Mutating a nanobody against a biotin-dependent enzyme

The starting design was a 122-residue nanobody set against the strands and loops of a biotin-dependent enzyme from Pseudomonadota, whose sequence here may represent a single domain.

Target: MIPVVIPADLWEGEIEGAVSAWLFADGDAVRAGDLIAEVMVEKTSFDVTAPAAGILRIRVPAEQPFKRGSIIAAIA

Starting nanobody: QVQLVETGGGLVQAGGSLRLSCAASGNIRSFDLLGWYRQAPGKQRELVAAILKTGDLDYADSVQGRFTISRDNAKNAVYLQMNSLTPEDTAVYFCNALKVNAANMSVIQNYWGQGTQVTVSS

The two are predicted to dock like this:
């Protein structure tokens, strides 16, 4: 199991991000490098790719705020 | 290259405690996640506890309140205090250090120890 970690230095301060779109569903198979989510912080978006092949386990639903540095999913 | 070596595993009676240590050969401050995973026979390796780069702690539901992860940056060490152990905690425990690419969250570095066996007798 490999966690999908949002790097703490992706943005600064106490502003929270949110997943604007999950491009795969919970339980879907993904390959390493697949684009699995977009994260929005203020007006800036960041692409999230799968760190490994496996089954996507979504931890943070779309539009739910999360802190920088958080785990938002895992690849089982 | 960072090497991780776990110690502290062993046999313990249900209700008992163990403290696992993970010695790192290099600086652990730069990693996005420092963690303990476990793998029981026939099961997938699961994340048990993690320290995120922000200092926030993350625990699996099954260990919340019983396990405590900590670190000592000066000693490049990560610890897992395990209390109120049950036979379901029997597994090989692995120390992990993960660094991801800030631009796309892909894994740059993913170091594992060789593991330490924890056996909890009923």
């Amino acid at each position: 199991m490999i966690p999908v970690v949002i790097p703490a230095d992706l943005w600064e301060g106490e502003i929270e991000g949110a997943v604007s779109a999950w491009l795969f569903a919970d339980g879907d198979a993904v390959r390493a490098g697949d684009l699995i989510a977009e994260v929005m912080v203020e007006k800036t978006s960041f692409d999230v790719t799968a760190p490994a092949a496996g089954i996507l386990r979504i931890r943070v639903p779309a539009e739910q705020p999360f802190k920088r540095g958080s785990i938002i999913a895992a690849i089982a | 290259q960072v090497q991780l070596v776990e110690t502290g595993g062993g046999l313990v009676q249900a209700g008992g405690s163990l403290r696992l240590s993970c010695a790192a050969s290099g600086n652990i401050r730069s990693f996005d996640l420092l963690g303990w995973y476990r793998q029981a026979p026939g099961k997938q390796r699961e994340l048990v506890a993690a320290i995120l780069k922000t200092g926030d702690l993350d625990y699996a539901d099954s260990v919340q309140g019983r396990f405590t992860i900590s670190r000592d940056n000066a000693k490049n060490a990560v610890y897992l205090q395990m209390n109120s152990l049950t036979p379901e905690d029997t597994a090989v425990y692995f120390c992990n250090a993960l660094k991801v690419n800030a631009a796309n969250m892909s894994v740059i570095q993913n170091y594992w120890g060789q593991g330490t066996q924890v056996t909890v007798s009923s």

The structures and binding changes described here, however reasonable they look, were all computed and never measured. Residues are numbered sequentially along each chain, without an antibody numbering scheme.

All three binding loops of the nanobody reached the target. Leu33 in CDR1 and Leu52 in CDR2 rested on target Ile71. Also in CDR2, Lys53 and Thr54 lay against target Ala8 and Arg68, while Asp56 and Asp58 formed salt bridges with target Lys67 and Arg59, respectively. In CDR3, Leu98 met target Pro3, Val100 and Ala102 covered target Pro7, and Asn104 made a backbone hydrogen bond to target Thr49. Met105 nestled among target Ile6, Pro7, Leu10 and Val48. Each design below was made from, and compared with, the best one so far, called the current lead.

Design 1. Asp32Glu/Leu52Asn/Leu98Val/Ser106Thr sent computed binding down sharply. Leu52 and Leu98 had covered target Ile71 and Pro3, and the mutant could not be placed reliably on the target. Making one leucine polar and shortening the other may have weakened these nonpolar contacts, although no single mutation could be blamed.

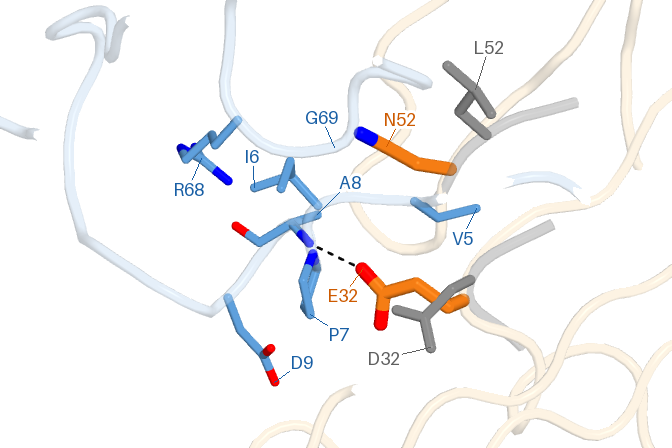
Asp32Glu and Leu52Asn near target Val5, Pro7, Ala8 and Gly69, with old side chains gray, new ones orange and target residues blue. In every panel, a dashed line is a polar contact in that particular model; a bond that most other predictions lack is treated as absent in the text.

Design 2. With Met105Asp alone, computed binding fell steeply, and no dependable complex emerged. The methionine had occupied the hydrophobic patch formed by target Ile6, Pro7, Leu10 and Val48. A short, charged aspartate would probably cover less of this surface and shed its water without finding a compensating partner.

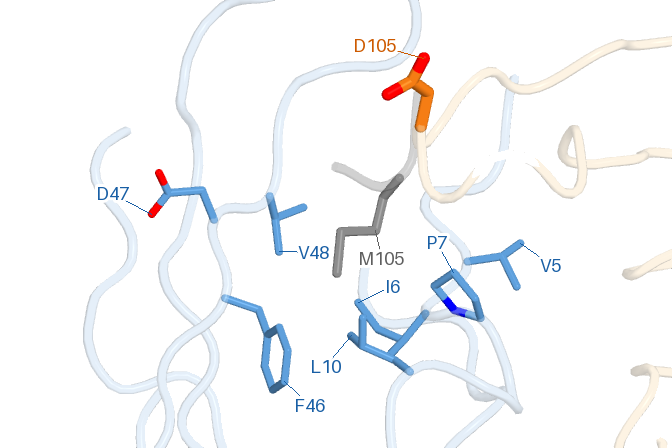
Met105Asp, overlaid on the lead's pose, beside target Ile6, Pro7, Leu10 and Val48.

Design 3. Leu52Phe/Ser106Ala/Val107Leu/Gln109Tyr produced a large drop in computed binding and left the pose uncertain. Of the four original residues, only Leu52 had been firmly engaged, against target Ile71, while Val107 merely grazed target Ile2 and Pro51. Crowding by the phenylalanine ring was one possible cause.

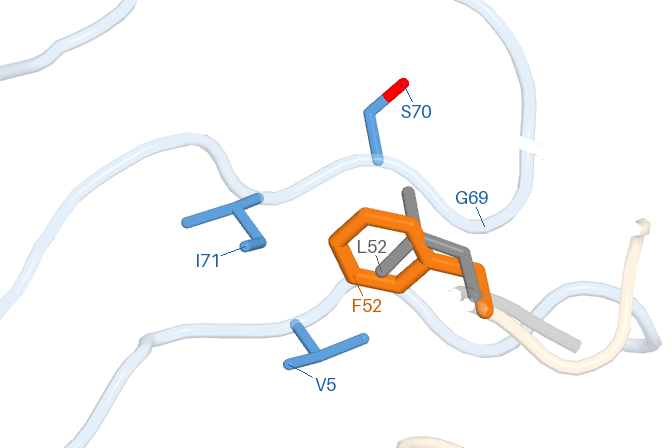
Leu52Phe, overlaid on the lead's pose, near target Val5, Ser70 and Ile71.

Design 4. After Asp32Leu/Leu33Glu/Leu98Asp/Ser106Arg, computed binding went far down, with no trustworthy placement. Two leucines that had faced target Ile71 and Pro3 became acids. Putting charges against nonpolar surfaces was a likely penalty, though the other mutations may have contributed.

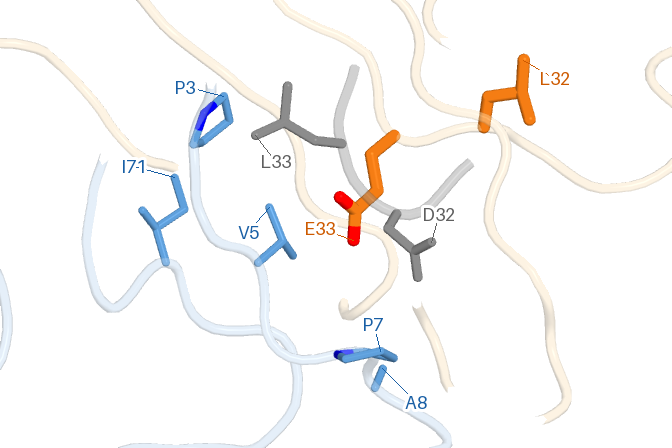
Asp32Leu and Leu33Glu, superposed on the lead's pose, with target Pro3, Val5, Pro7 and Ile71.

Design 5. Leu33Ala/Asn101Ser lowered computed binding greatly, and the interface could no longer be assigned. Leu33 had leaned on target Ile71, whereas Asn101 in CDR3 only brushed target Pro7. Loss of the leucine's hydrophobic reach therefore seemed the likelier cause.

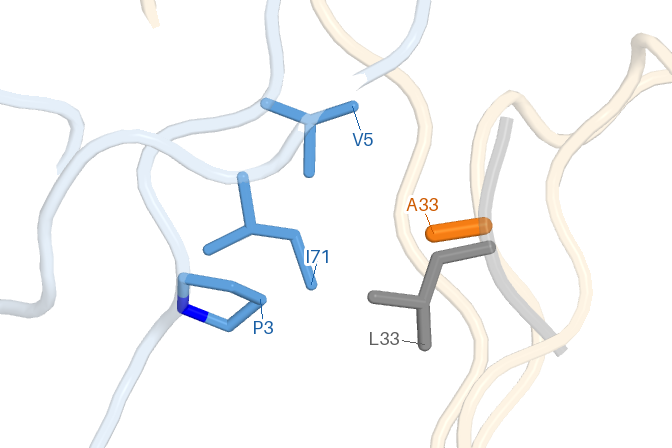
Leu33Ala beside target Pro3, Val5 and Ile71.

Design 6. The single mutation Asn110Ile brought computed binding down. This CDR3 asparagine had made only glancing contact with target Ile2, and the mutant had no reliable pose, so the contacts did not explain the loss.

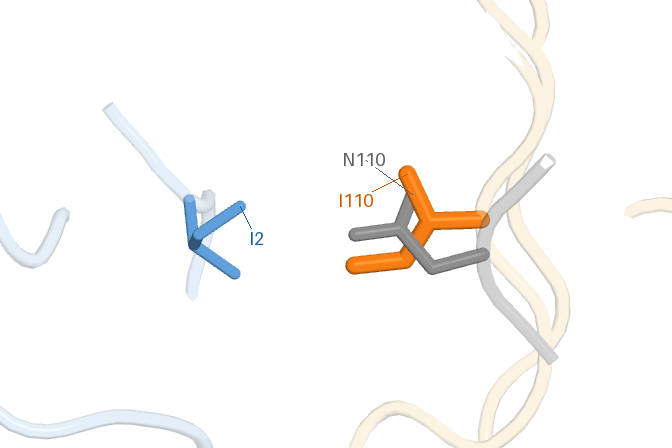
Asn110Ile next to target Ile2.

Design 7. Under Thr54Asp, computed binding dropped heavily. The threonine had rested against target Arg68, so an acid might have been expected to form a salt bridge, yet no convincing complex was obtained. Perhaps the site could not accommodate a carboxylate in a suitable geometry.

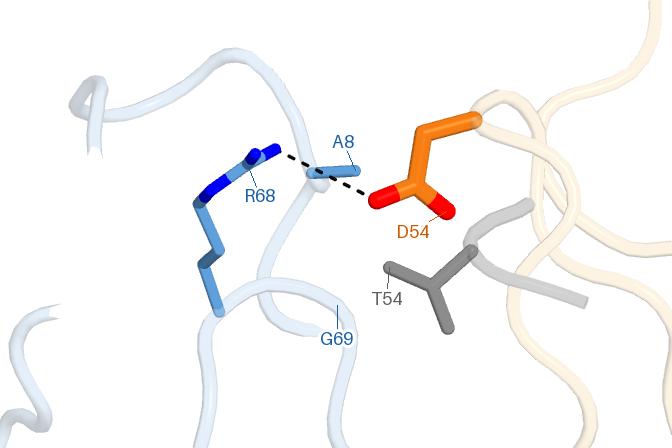
Thr54Asp with target Ala8, Arg68 and Gly69.

Design 8. Asp32Glu/Leu52Ile/Ala102Pro/Val107Leu took computed binding down a long way, leaving the placement unresolved. Isoleucine branches closer to the backbone than leucine and may have fitted target Ile71 poorly, while proline may have constrained CDR3 where Ala102 had met target Pro7. Neither effect was tested separately.

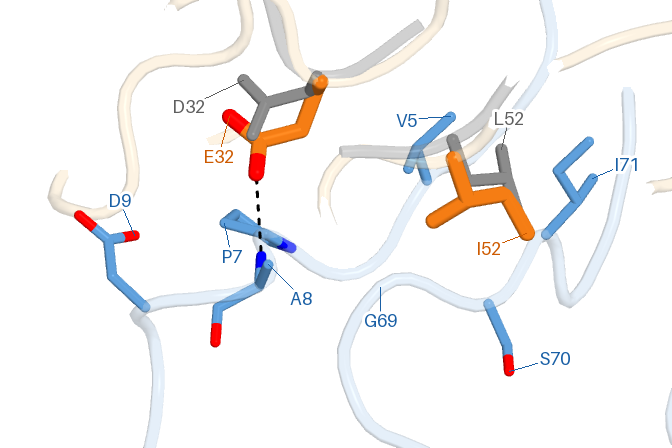
Asp32Glu and Leu52Ile near target Val5, Pro7, Asp9 and Ile71.

Design 9. With Asp58Tyr/Leu98Ile/Ala102Gly/Val107Ile, computed binding went up. Position 58 exchanged its salt bridge to target Arg59 for packing against both Arg59 and Ile71, and the larger Ile107 settled onto target Pro51. Ile98 and Gly102 touched the target more lightly than their predecessors. Elsewhere, Leu33 gained target Val5, and Asp32 closed onto target Pro7, though near the like charge of target Asp9. The added packing plausibly outweighed the losses, but credit belonged to the set, and all four mutations were carried forward.

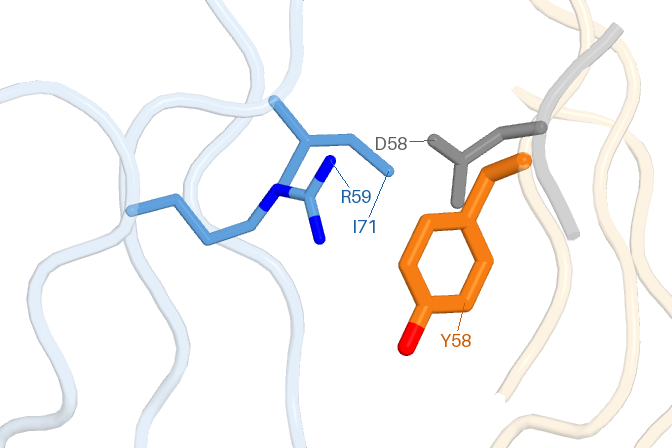
Asp58Tyr beside target Arg59 and Ile71.

Design 10. Leu33Pro/Asn104Ile put computed binding far below that of the current lead, with no credible pose. Leu33 had spanned target Pro3, Val5 and Ile71, and Asn104 had paired its backbone with that of target Thr49. Proline could have disrupted the first contact, and a branched isoleucine could have shifted the backbone needed for the second.

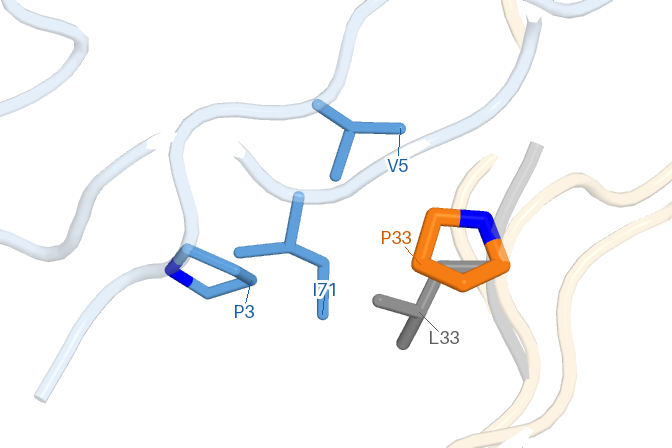
Leu33Pro, laid onto the lead's pose, with target Pro3, Val5 and Ile71.

Design 11. The pair Leu52Phe/Lys99Arg caused a steep decline in computed binding, and the new contacts could not be established. Leu52 had fitted against target Ser70 and Ile71, while Lys99 in CDR3 scarcely reached target Asp9. As in design 3, phenylalanine may have been too bulky, but again it did not come alone.

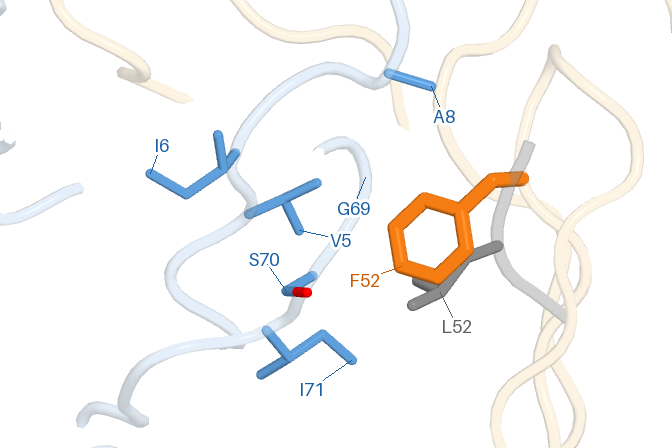
Leu52Phe among target Val5, Gly69, Ser70 and Ile71.

Design 12. Lys53Leu/Gly102Arg sent computed binding up sharply. Where glycine had only skimmed the surface, Arg102 lay along target Pro7 and Leu10 and formed a salt bridge with target Asp9. Arginine seemed well suited, offering a long aliphatic stem for packing and a positive tip for the acid. Leu53 touched target Ala8 less than lysine had, Thr54 gained a hydrogen bond to the backbone of target Gly69, and Asn104 added packing against target Thr49. Both mutations entered the current lead.

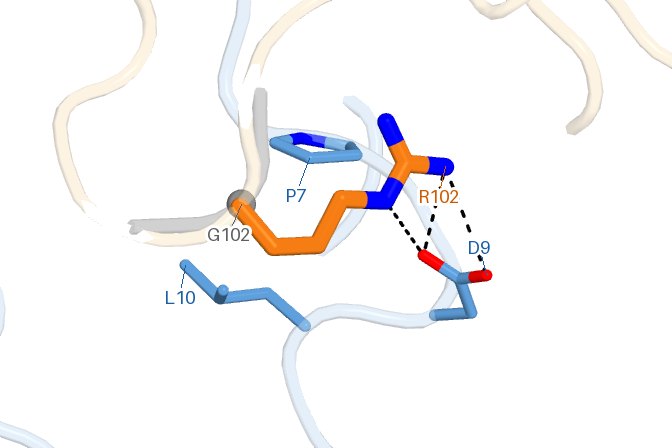
Gly102Arg with target Pro7, Asp9 and Leu10.

Design 13. After Asp32Trp/Thr54Asn/Tyr58Gln/Val100Phe, computed binding plunged, and the pose became uncertain. Asp32 and Val100 had both pressed on target Pro7, where two large rings may not have fitted. The Thr54 hydrogen bond to target Gly69 and the Tyr58 contact with target Arg59 were also at risk, so the cause remained open.

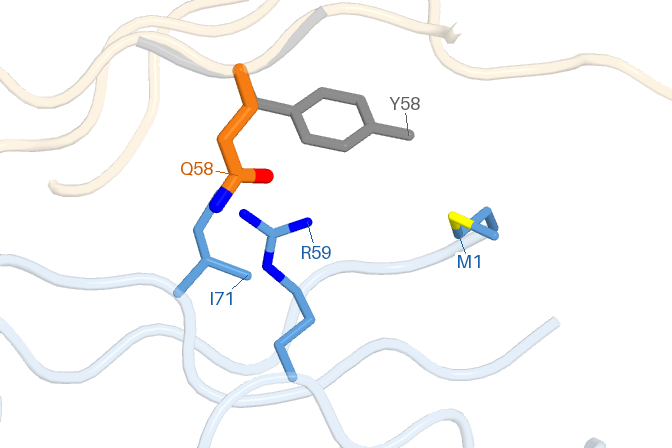
Tyr58Gln, overlaid on the lead's pose, near target Met1, Arg59 and Ile71.

Design 14. Arg102Ser drove computed binding far down. The short, neutral serine lost the salt bridge to target Asp9 and kept only faint contact with target Pro7 and Leu10. This single mutation isolated the value of arginine and suggested that it had supplied much of the gain in design 12.

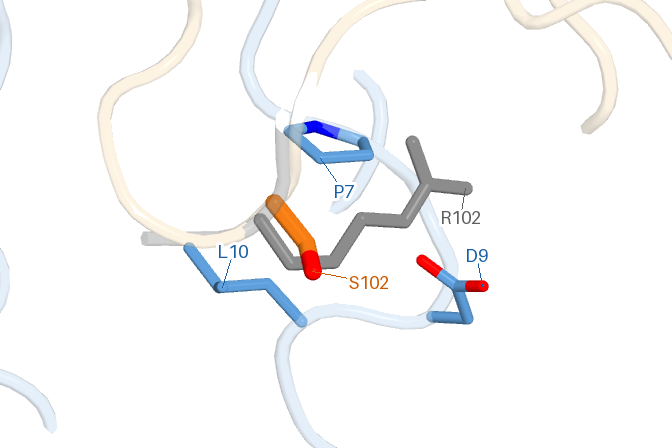
Arg102Ser beside target Pro7, Asp9 and Leu10.

Design 15. With Asp56Tyr, computed binding rose. In the current lead, Asp56 no longer showed its original salt bridge and only grazed target Gly69 and Ser70. Tyrosine packed against target Ser70 and Ile71 and hydrogen-bonded to target Arg59 and the Ile71 backbone, while framework Leu47 gained contact with target Pro3. A ring bearing a hydroxyl apparently suited this partly polar, partly nonpolar surface, and the mutation was kept.

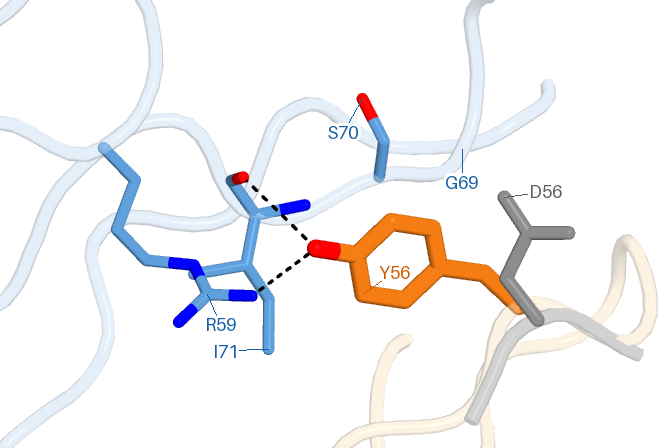
Asp56Tyr with target Arg59, Gly69, Ser70 and Ile71.

Design 16. Asn101Gly left computed binding essentially unchanged. Neither residue made a lasting contact with the target, consistent with a side chain that contributed little to the interface. The current lead retained asparagine.

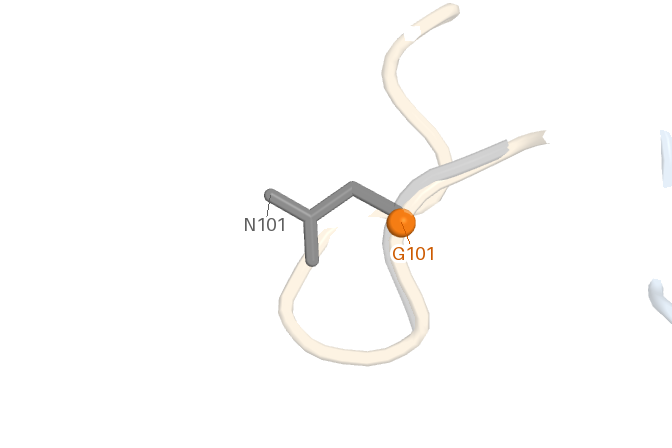
Asn101Gly, with no target residue close enough to be drawn.

Design 17. Tyr56Asp/Arg102Leu/Met105Pro/Gln109Gly cut computed binding severely and gave no dependable complex. It undid the tyrosine of design 15, removed the charge paired with target Asp9, and replaced the methionine in the hydrophobic patch. Any of these could have been costly, whereas Gln109 had held no steady contact.

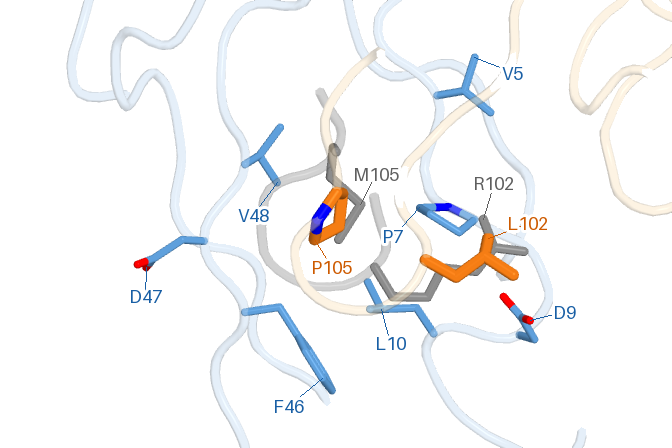
Met105Pro and Arg102Leu, superposed on the lead's pose, near target Pro7, Asp9, Leu10 and Val48.

The best design overall was design 15, which carried Lys53Leu/Asp56Tyr/Asp58Tyr/Leu98Ile/Ala102Arg/Val107Ile. Its computed binding stood far above that of the starting design, and its interface was predicted with confidence.

Final nanobody: QVQLVETGGGLVQAGGSLRLSCAASGNIRSFDLLGWYRQAPGKQRELVAAILLTGYLYYADSVQGRFTISRDNAKNAVYLQMNSLTPEDTAVYFCNAIKVNRANMSIIQNYWGQGTQVTVSS

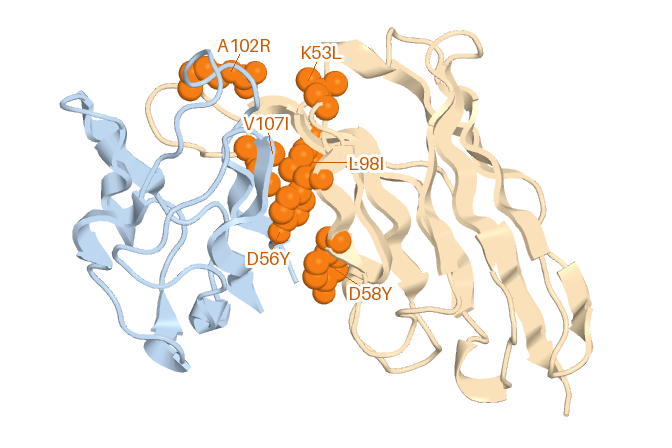
The whole final complex, with the target pale blue, the nanobody pale orange and side chains that differ from the start as orange spheres.

Taken together, the predictions favored broad nonpolar contact supported by a few well-placed polar interactions. In CDR3, they favored a long hydrophobic side chain, methionine, at 105 against target Ile6, Pro7, Leu10 and Val48, and arginine at 102 to cover target Pro7 and Leu10 while pairing with Asp9. Val100 on target Pro7, Ile107 on target Pro51 and the Asn104 backbone beside target Thr49 completed that side. Around target Ile71, they favored leucines at 33 and 52, threonine at 54 by the target Gly69 backbone, and tyrosines at 56 and 58 toward target Arg59. Framework Tyr37 and Leu47 engaged the target's amino terminus.

The evidence was most direct at binder positions 54, 56, 102 and 105, where single mutations argued against aspartate at 54, 56 or 105 and against a short side chain such as serine at 102. Less certainly, because the mutations came in groups, the predictions disfavored replacing either leucine at 33 or 52, placing an acid at 98, crowding target Pro7 with large rings, or introducing proline at contact positions in the loops.